# Fitting a nanobody to a helical patch on a DUF4219 protein

How does a binder cover a nonpolar surface while accommodating the polar groups scattered through it? That is the problem at this site on a DUF4219 domain-containing protein from Peronospora matthiolae, where helices and an adjoining loop display aliphatic side chains among glutamines, aspartates and a histidine.

Target sequence: MSPKNDSGFKVEPFDGSNYGLWSYKMKMYLMSKGLWGAIAGDETTSAAKEQQAHAAIVLNLRDSQLMHVIDSATAREAWGRLARFHHSHDMANRLC

Starting nanobody: QVQLVESGGGVVQAGGSLRLSCAASGSTSGIFAMAWYRQAPGNVRRLVAAILVRSDSTNYEDSVRGRFTISRDNAENTVSLQMNSLKPEDTAIYYCNVRWIDLETGETSQSWGQGTQVTVSS

Predicted starting complex, target first:
């Protein structure tokens, strides 16, 4: 048995496709690491956990998506920008 | 910790060119992005250009696209901003920025340079 979660809980870096699936998997990943509080706005989140959540998001973005959030100060800001961009894009596609 | 030293600012006439340079030192292995920001009097500091360490992919503020070029040198951990066709509205304090991940803690962080003045006279 592997003592590390190296094969069973994997999030592919987000390239702009399948935001719904990526964001769901990314949320589960962050929850598994105790980091989702940084996104959810839990005021008890330490600075260290905030910065760890931010790092995890950045490391799971391909370049085009990373550029959308490169100047975000927090994990929550970065997450929110991705959500708004892909929610607006998804809405436009549905209406067209 | 990452320390930054900027150079290359100054006074130039409209239409002229300047090249800014910024050298990173210290614990540089976790750097994933390098950037230039600027702050005009009475305004907030805003992103001008960014470059990703992983791929050298770049992005620019719309007002500088086609006039400014960000680049970096892997061997020297240096980021540069070539500024051509300068306009009076480019007058600002320019700041070097790096974003990095602490390899021991997994935390993001950023470092700022001291700022260098660029003044473009008409």
């Amino acid at each position: 048995m592997s003592p590390k979660n190296d094969s069973g809980f994997k999030v592919e870096p987000f390239d702009g496709s399948n935001y719904g699936l990526w964001s769901y998997k990314m949320k589960m990943y962050l929850m598994s690491k105790g980091l989702w509080g940084a996104i959810a706005g839990d005021e008890t989140t330490s600075a260290a956990k905030e910065q760890q959540a931010h790092a995890a998001i950045v490391l799971n973005l391909r370049d085009s998506q990373l550029m959308h959030v490169i100047d975000s100060a927090t994990a929550r800001e970065a997450w929110g920008r991705l959500a708004r961009f892909h929610h607006s894009h998804d809405m436009a596609n549905r209406l067209c | 910790q990452v320390q930054l030293v900027e150079s290359g600012g100054g006074v130039v006439q409209a239409g002229g060119s300047l090249r800014l340079s910024c050298a990173a030192s210290g614990s540089t292995s976790g750097i994933f992005a390098m950037a230039w920001y600027r702050q005009a009097p009475g305004n907030v500091r805003r992103l001008v250009a960014a470059i990703l360490v992983r791929s050298d992919s770049t992005n620019y503020e719309d007002s500088v696209r086609g006039r400014f070029t960000i680049s970096r040198d892997n061997a020297e951990n240096t980021v540069s901003l070539q500024m051509n066709s300068l306009k009076p509205e480019d007058t600002a304090i320019y700041y070097c920025n790096v974003r990095w991940i602490d390899l021991e803690t997994g935390e993001t962080s950023q470092s700022w340079g001291q700022g260098t003045q660029v003044t473009v006279s008409s």

Numbering is sequential along each chain, with no antibody scheme applied. Every structure and every effect on binding here comes from computation, not experiment.

At the start, the binder's Phe32 and Ala33 in CDR1 meet target Ile70. CDR2 covers the target's Asp63 and Met67, and CDR3 reaches from its loop at Ile70 to its helix around Gln51. Each round modifies the best design so far, called the baseline.

## Round 1: E107R/T108W

Against the target, E107R/T108W is predicted to perform better than the starting design. In CDR3, Arg107 keeps the glutamate's contacts with target Ala48 and Gln51, gives up Gln52 and adds a hydrogen bond to Gln51. Trp108 loses the threonine's side-chain hydrogen bonds but preserves the backbone pairing with target Gln51, and lies against Gln51, His54 and Ala55.

The broad indole may repay those lost bonds by covering more helix, though either substitution could be responsible. Both enter the baseline.

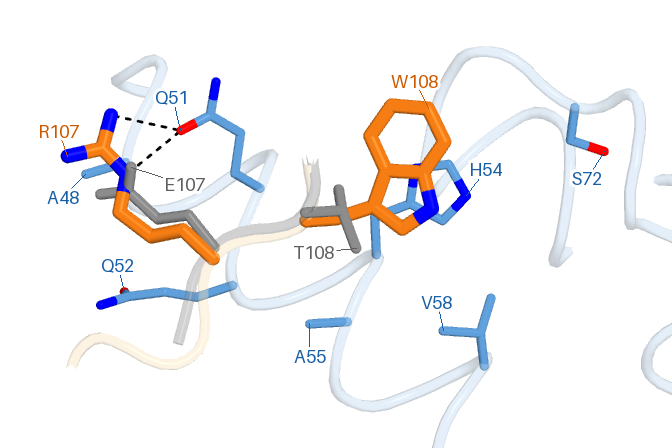
E107R/T108W near target Ala48, Gln51, His54 and Ala55, with old side chains gray, new ones orange and target residues blue. These views use one predicted model apiece and draw its polar contacts as dashes; a bond that most other predictions lack is treated as absent in the text.

## Round 2: L52I/R107L

Bottom line on L52I/R107L: much poorer predicted binding. In the baseline, CDR2's Leu52 rests against target Asp63, Leu66 and Met67, and Arg107 hydrogen-bonds to target Gln51. The variant cannot be placed reliably, so I can only suspect the shifted branching at 52 or the lost polar group at 107.

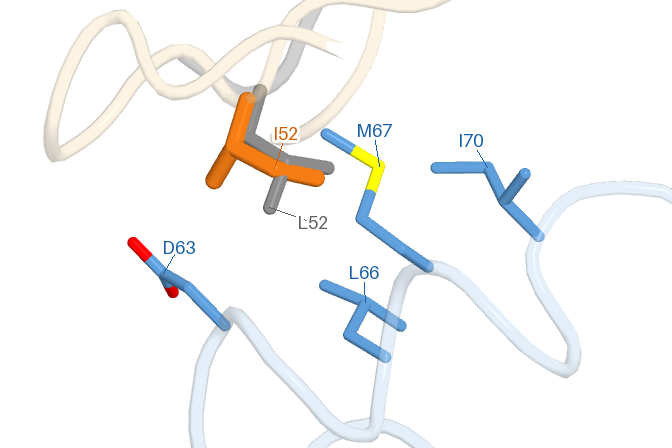
L52I beside target Asp63, Leu66, Met67 and Ile70.

## Round 3: I101K

I'd call I101K a heavy loser for predicted binding. Ile101 in CDR3 sits on target Ala55 and Leu59, and with lysine there no dependable complex emerges. The likely cost is putting a charge on a nonpolar patch with nothing to neutralize it.

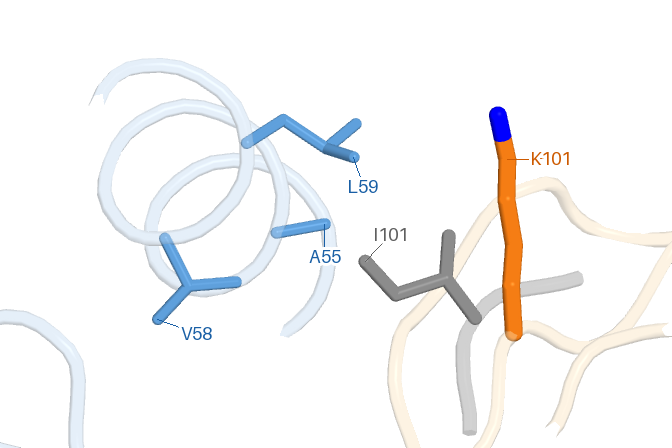
I101K overlaid on the baseline pose, with target Ala55, Val58 and Leu59.

## Round 4: T58Y/R107F

If the binder undergoes T58Y/R107F, its complex is expected to form far less readily. Thr58 in CDR2 only grazes target Met67, whereas Arg107 makes a hydrogen bond to target Gln51 that a phenyl ring cannot. With no trustworthy geometry for the variant, added bulk and lost polarity both remain plausible causes.

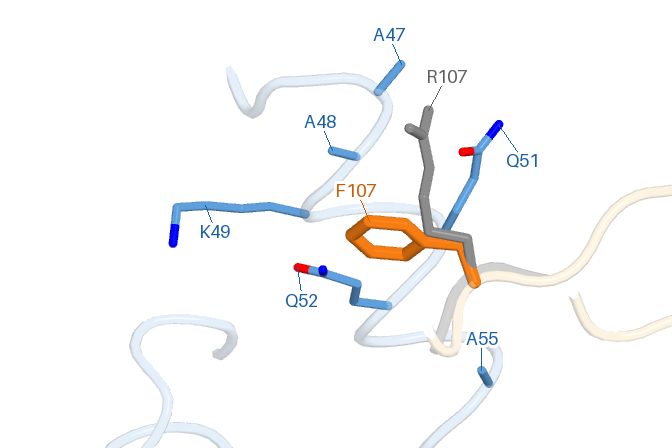
R107F overlaid on the baseline pose, near target Ala48, Gln51 and Gln52.

## Round 5: S55K/T58F

Following S55K/T58F, the nanobody is predicted to bind much more weakly, and its placement becomes uncertain. Ser55 in CDR2 hydrogen-bonds to target Asp63. Lysine offers a complementary charge but may be too long to use it, and the phenylalanine near target Met67 could also be at fault.

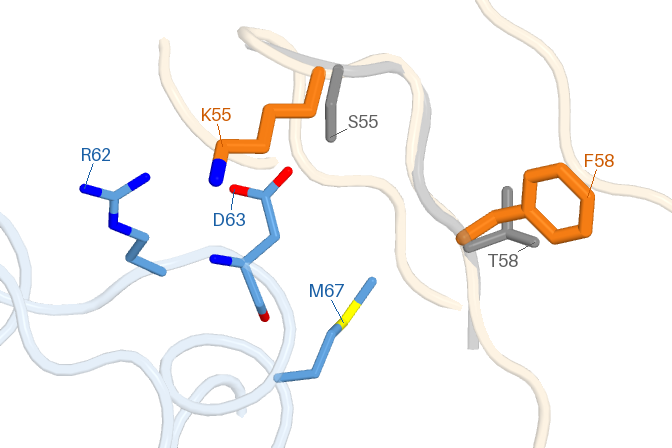
S55K/T58F overlaid on the baseline pose, with target Arg62, Asp63 and Met67.

## Round 6: R54I/S57A

In the model, R54I/S57A performs far worse than the baseline and finds no clear binding mode. Arg54 in CDR2 forms a salt bridge with target Asp63 and a hydrogen bond to the backbone of target Leu61. An isoleucine side chain can do neither, which probably matters more than trimming Ser57 at the interface's edge.

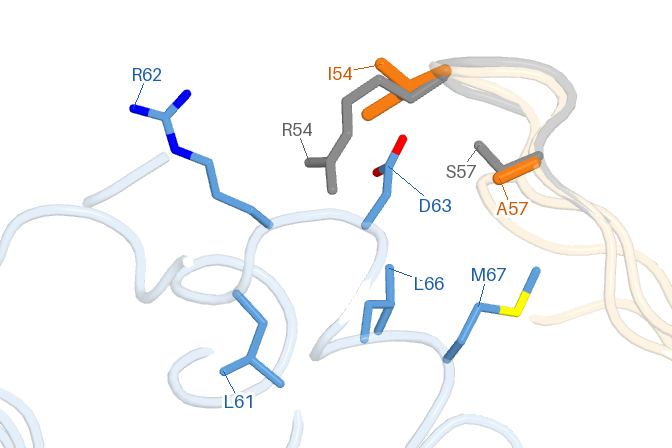
R54I/S57A overlaid on the baseline pose, near target Leu61, Asp63 and Met67.

## Round 7: R54K/I101L

The bottom line on R54K/I101L is sharply poorer computed binding. Lysine keeps the charge facing target Asp63, and leucine keeps the hydrocarbon facing target Ala55 and Leu59, yet the complex is poorly defined. I infer that shape or hydrogen-bond geometry matters in at least one of these places.

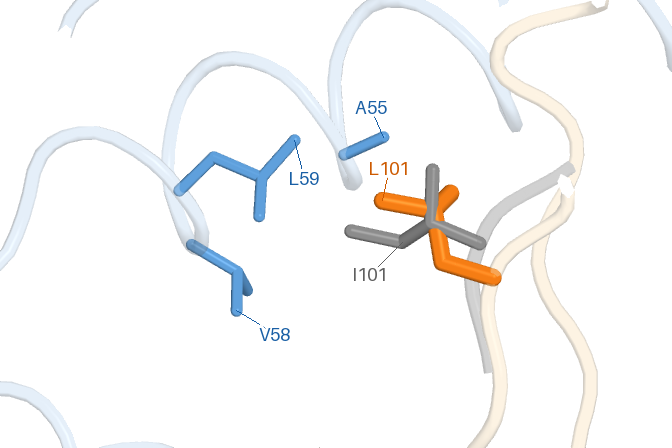
I101L beside target Ala55, Val58 and Leu59.

## Round 8: R54K/R107V

On the prediction, I'd call R54K/R107V a loser by a wide margin. It removes the guanidinium groups that engage target Asp63 and Gln51, and no convincing arrangement replaces the old one. Sharing R54K with the previous round makes that substitution suspect without isolating it.

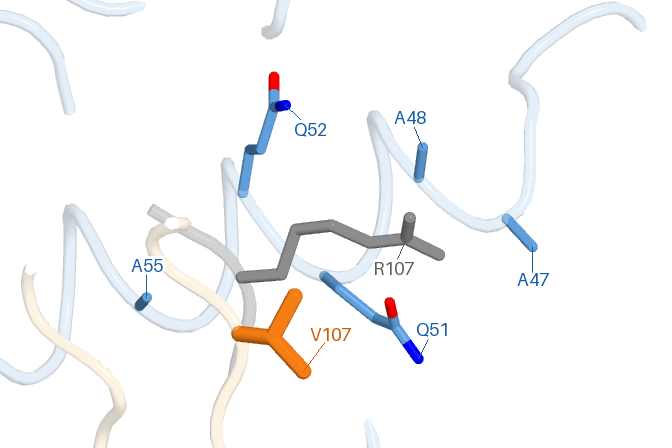
R107V near target Ala48, Gln51, Gln52 and Ala55.

## Round 9: S57I/G106L

With S57I/G106L, the complex is predicted to form more readily. Before and after, binder position 57 only skims target Asp63 and Met67, and position 106 in CDR3 only skims target Gln51, Gln52 and Ala55. The gains lie elsewhere: binder Phe32 and Leu52 regain contact with target Ile70, and binder Ile101 reaches target Val58.

Replacing serine and glycine might restrict the loops and seat them better, but the local contacts do not explain the result. Both substitutions are carried forward.

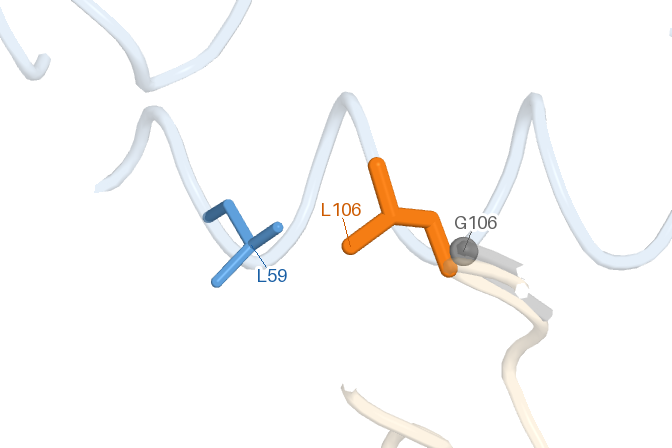
G106L with target Leu59.

## Round 10: L52K/W108H

Following L52K/W108H, modelled binding is far weaker, with no reliable docking geometry. Lysine brings charge to where Leu52 meets target Leu66, Met67 and Ile70, albeit with Asp63 nearby. Histidine offers less surface than Trp108 to target His54 and Ala55. Either could undermine the packing.

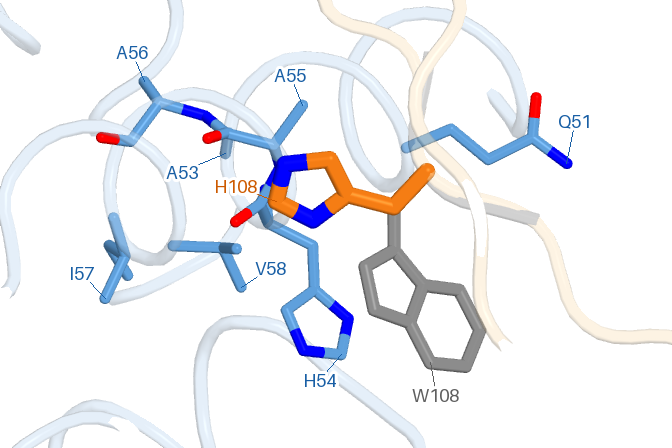
W108H overlaid on the baseline pose, near target Gln51, His54, Ala55 and Val58.

## Round 11: R54S/R107E

Against the target, R54S/R107E is computed to perform far worse than the baseline. By now binder Arg54 only brushes target Asp63, and Arg107 lies along target Ala48 and Gln51 without its hydrogen bond. These modest contacts hardly explain why the variant cannot be placed with confidence, though losing positive charge near a site bearing aspartates may contribute.

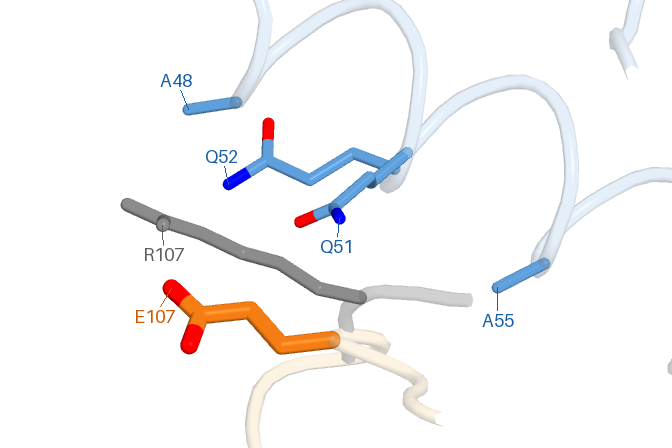
R107E beside target Ala48, Gln51, Gln52 and Ala55.

## Round 12: R99K

Bottom line on R99K: improved predicted binding. Arg99 in CDR3 hydrogen-bonds to the backbone of target Ile70 and Ser72, whereas Lys99 simply leans against Ile70. The slimmer side chain may fit this loop well enough to outweigh the lost bonds. Lys99 joins the baseline.

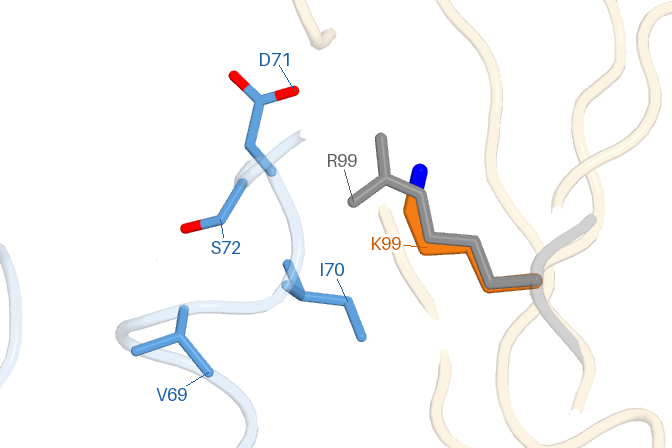
R99K beside target Val69, Ile70, Asp71 and Ser72.

## Round 13: T58A

I'd call T58A neutral for predicted binding. Threonine and alanine alike make only glancing contact with target Met67, so the hydroxyl and branching seem dispensable. The baseline keeps Thr58.

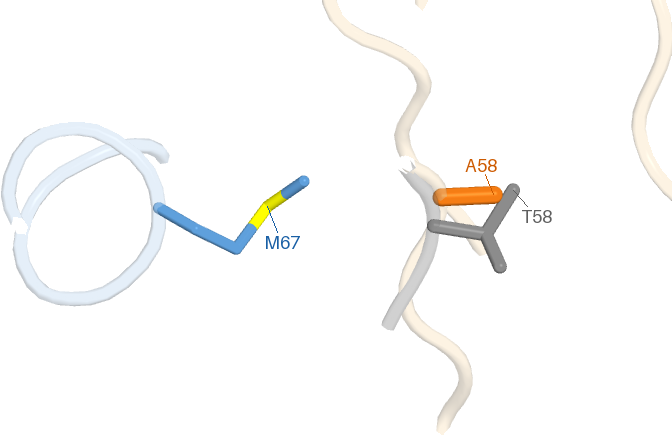
T58A with target Met67.

## Round 14: L52P

If the binder undergoes L52P, its complex is expected to form about as readily. Proline retains target Asp63 and Met67 but loses Leu66 and Ile70, and binder Ile101 leaves target Val58. Neighbours appear to compensate: binder Ala50 meets target Ile70, Ile57 meets target Ser64, and Asn59 hydrogen-bonds to the backbone of target Met67. The baseline is unchanged.

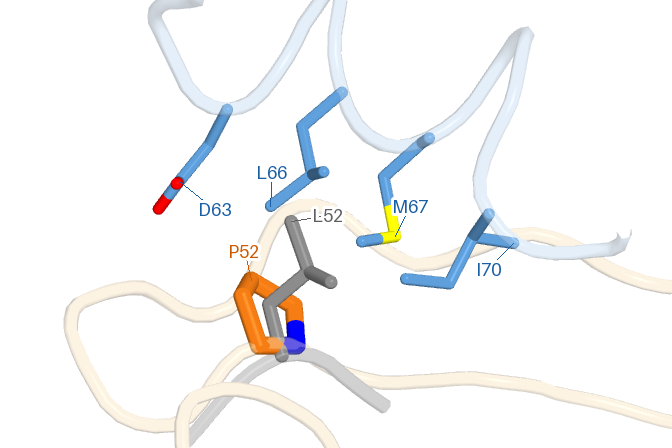
L52P beside target Asp63, Leu66, Met67 and Ile70.

## Round 15: L52T/L106H

Following L52T/L106H, the nanobody is predicted to bind about as strongly as before. Thr52 trades leucine's nonpolar contacts for a hydrogen bond to target Asp63. Binder Ala50 picks up target Met67 and Ile70, perhaps offsetting that trade, while binder Phe32 loses Ile70. His106 stays as peripheral as the leucine it replaces. Neither substitution is kept.

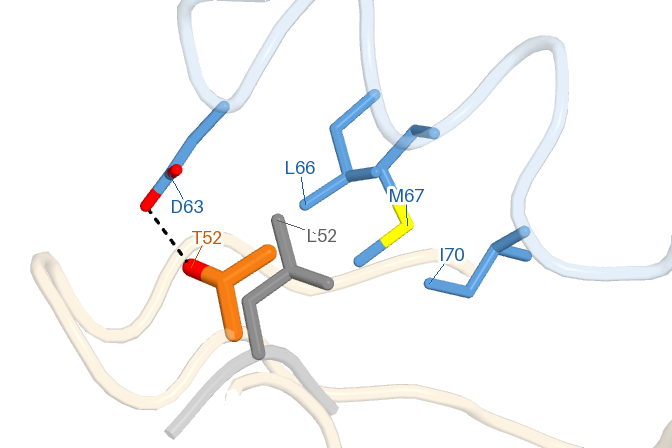
L52T beside target Asp63, Leu66, Met67 and Ile70.

## Round 16: L52H/W108E

The L52H/W108E variant performs far worse than the baseline in the model, which gives it no dependable orientation. Glutamate replaces the indole over target His54 and Ala55 with a small charged group. Since binder position 52 tolerates proline and threonine, I suspect W108E, though histidine may also fit badly near target Leu66.

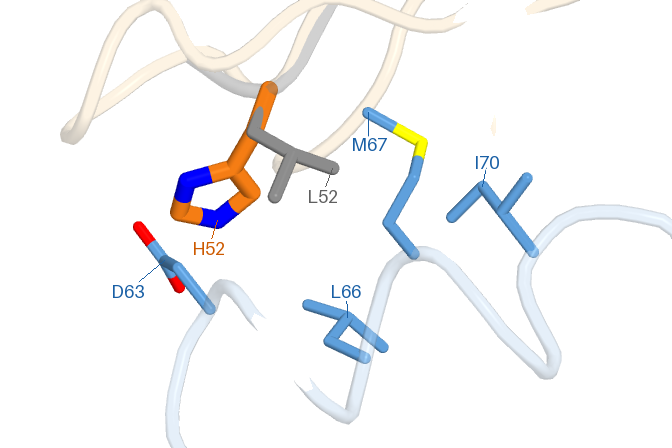
L52H overlaid on the baseline pose, with target Asp63, Leu66, Met67 and Ile70.

## Round 17: I57T/K99G

For I57T/K99G, the bottom line is much poorer predicted binding. Thr57 makes firmer contact with target Met67, but Gly99 has no lasting hold where lysine met target Ile70. Binder Phe32 and Leu52 also lose Ile70, and framework Tyr37 loses its hydrogen bond to target Asp71. Removing the side chain at 99 probably loosens this whole corner, although the pair does not prove it.

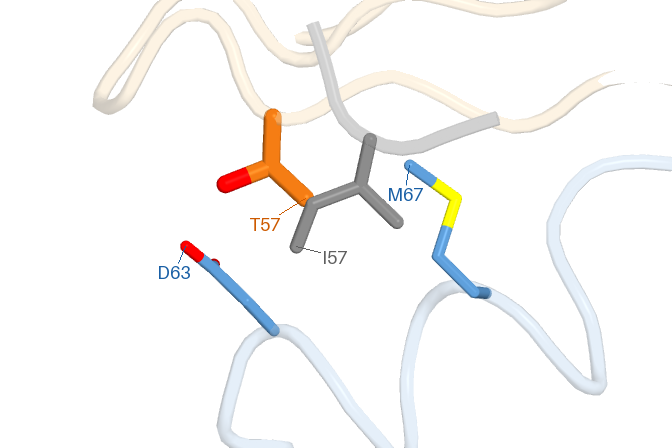
I57T with target Asp63 and Met67.

## Round 18: I101E/R107T

I'd call I101E/R107T a major loser for computed binding. Glu101 keeps target Leu59 but loses Ala55 and Val58, and Thr107 gives up target Ala48 and Gln51. Despite new CDR2 contacts with target Asp63 and Met67, the hold on Ile70 and Asp71 erodes. As with I101K, charge seems ill suited to this patch, though R107T may share the blame.

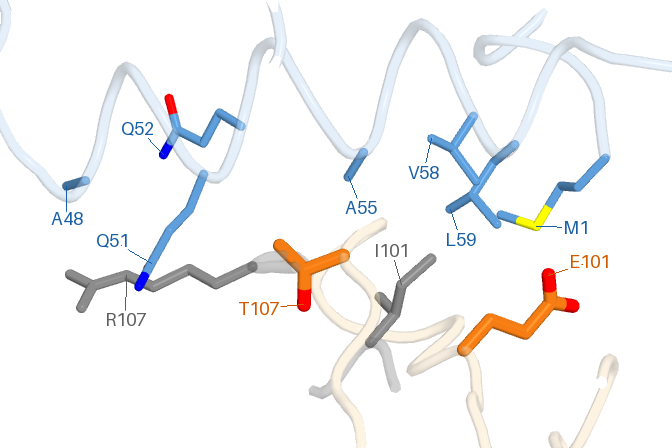
I101E/R107T near target Ala48, Gln51, Ala55, Val58 and Leu59.

## Round 19: F32Y/I57P

With F32Y/I57P, the complex is predicted to form about as readily as before. Tyr32 keeps target Val58 and Leu66 but, along with binder Leu52, loses target Ile70. In apparent compensation, Pro57 settles against target Asp63, binder Ala50 reaches Ile70, and Trp108 reaches target Ala73. The baseline stands.

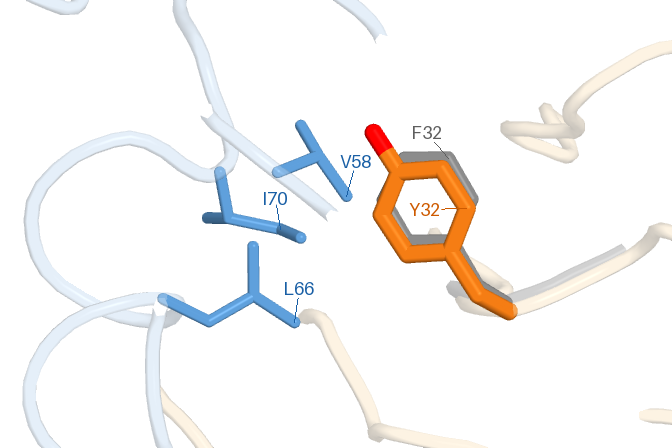
F32Y beside target Val58, Leu66 and Ile70.

## The resulting design

The best design carries S57I/R99K/G106L/E107R/T108W. It is predicted to bind far better than the start, and its interface is modelled with confidence.

Final sequence: QVQLVESGGGVVQAGGSLRLSCAASGSTSGIFAMAWYRQAPGNVRRLVAAILVRSDITNYEDSVRGRFTISRDNAENTVSLQMNSLKPEDTAIYYCNVKWIDLETLRWSQSWGQGTQVTVSS

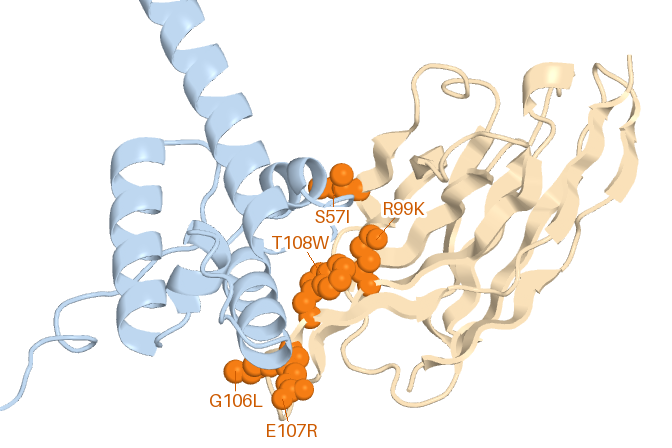
The whole final complex, with the target pale blue, the binder pale orange and side chains that differ from the start as orange spheres.

## What this target wants

The predictions favor nonpolar cover for the target's hydrophobic surface. Binder Ile101 lies over target Ala55, Val58 and Leu59, an aromatic ring at 32 covers target Val58 and Leu66, and Ala33, Leu52 and Lys99 gather around target Ile70. At binder position 99, lysine is preferred to arginine despite the hydrogen bonds it gives up.

Around target Gln51 and His54, they favor the binder's long, basic Arg107 together with the broad ring of Trp108. Binder Ser55 and Tyr37 supply hydrogen bonds to target Asp63 and Asp71, respectively. Binder positions 57 and 106 have latitude, 58 accepts alanine, and 52 accepts compact proline or threonine.

The predictions argue against charge at binder position 101, most directly lysine. They also disfavor every variant that replaces Arg54, Ser55, Arg107 or Trp108, puts glycine at 99 or places an aromatic ring at 58, although each of those warnings rests on paired substitutions.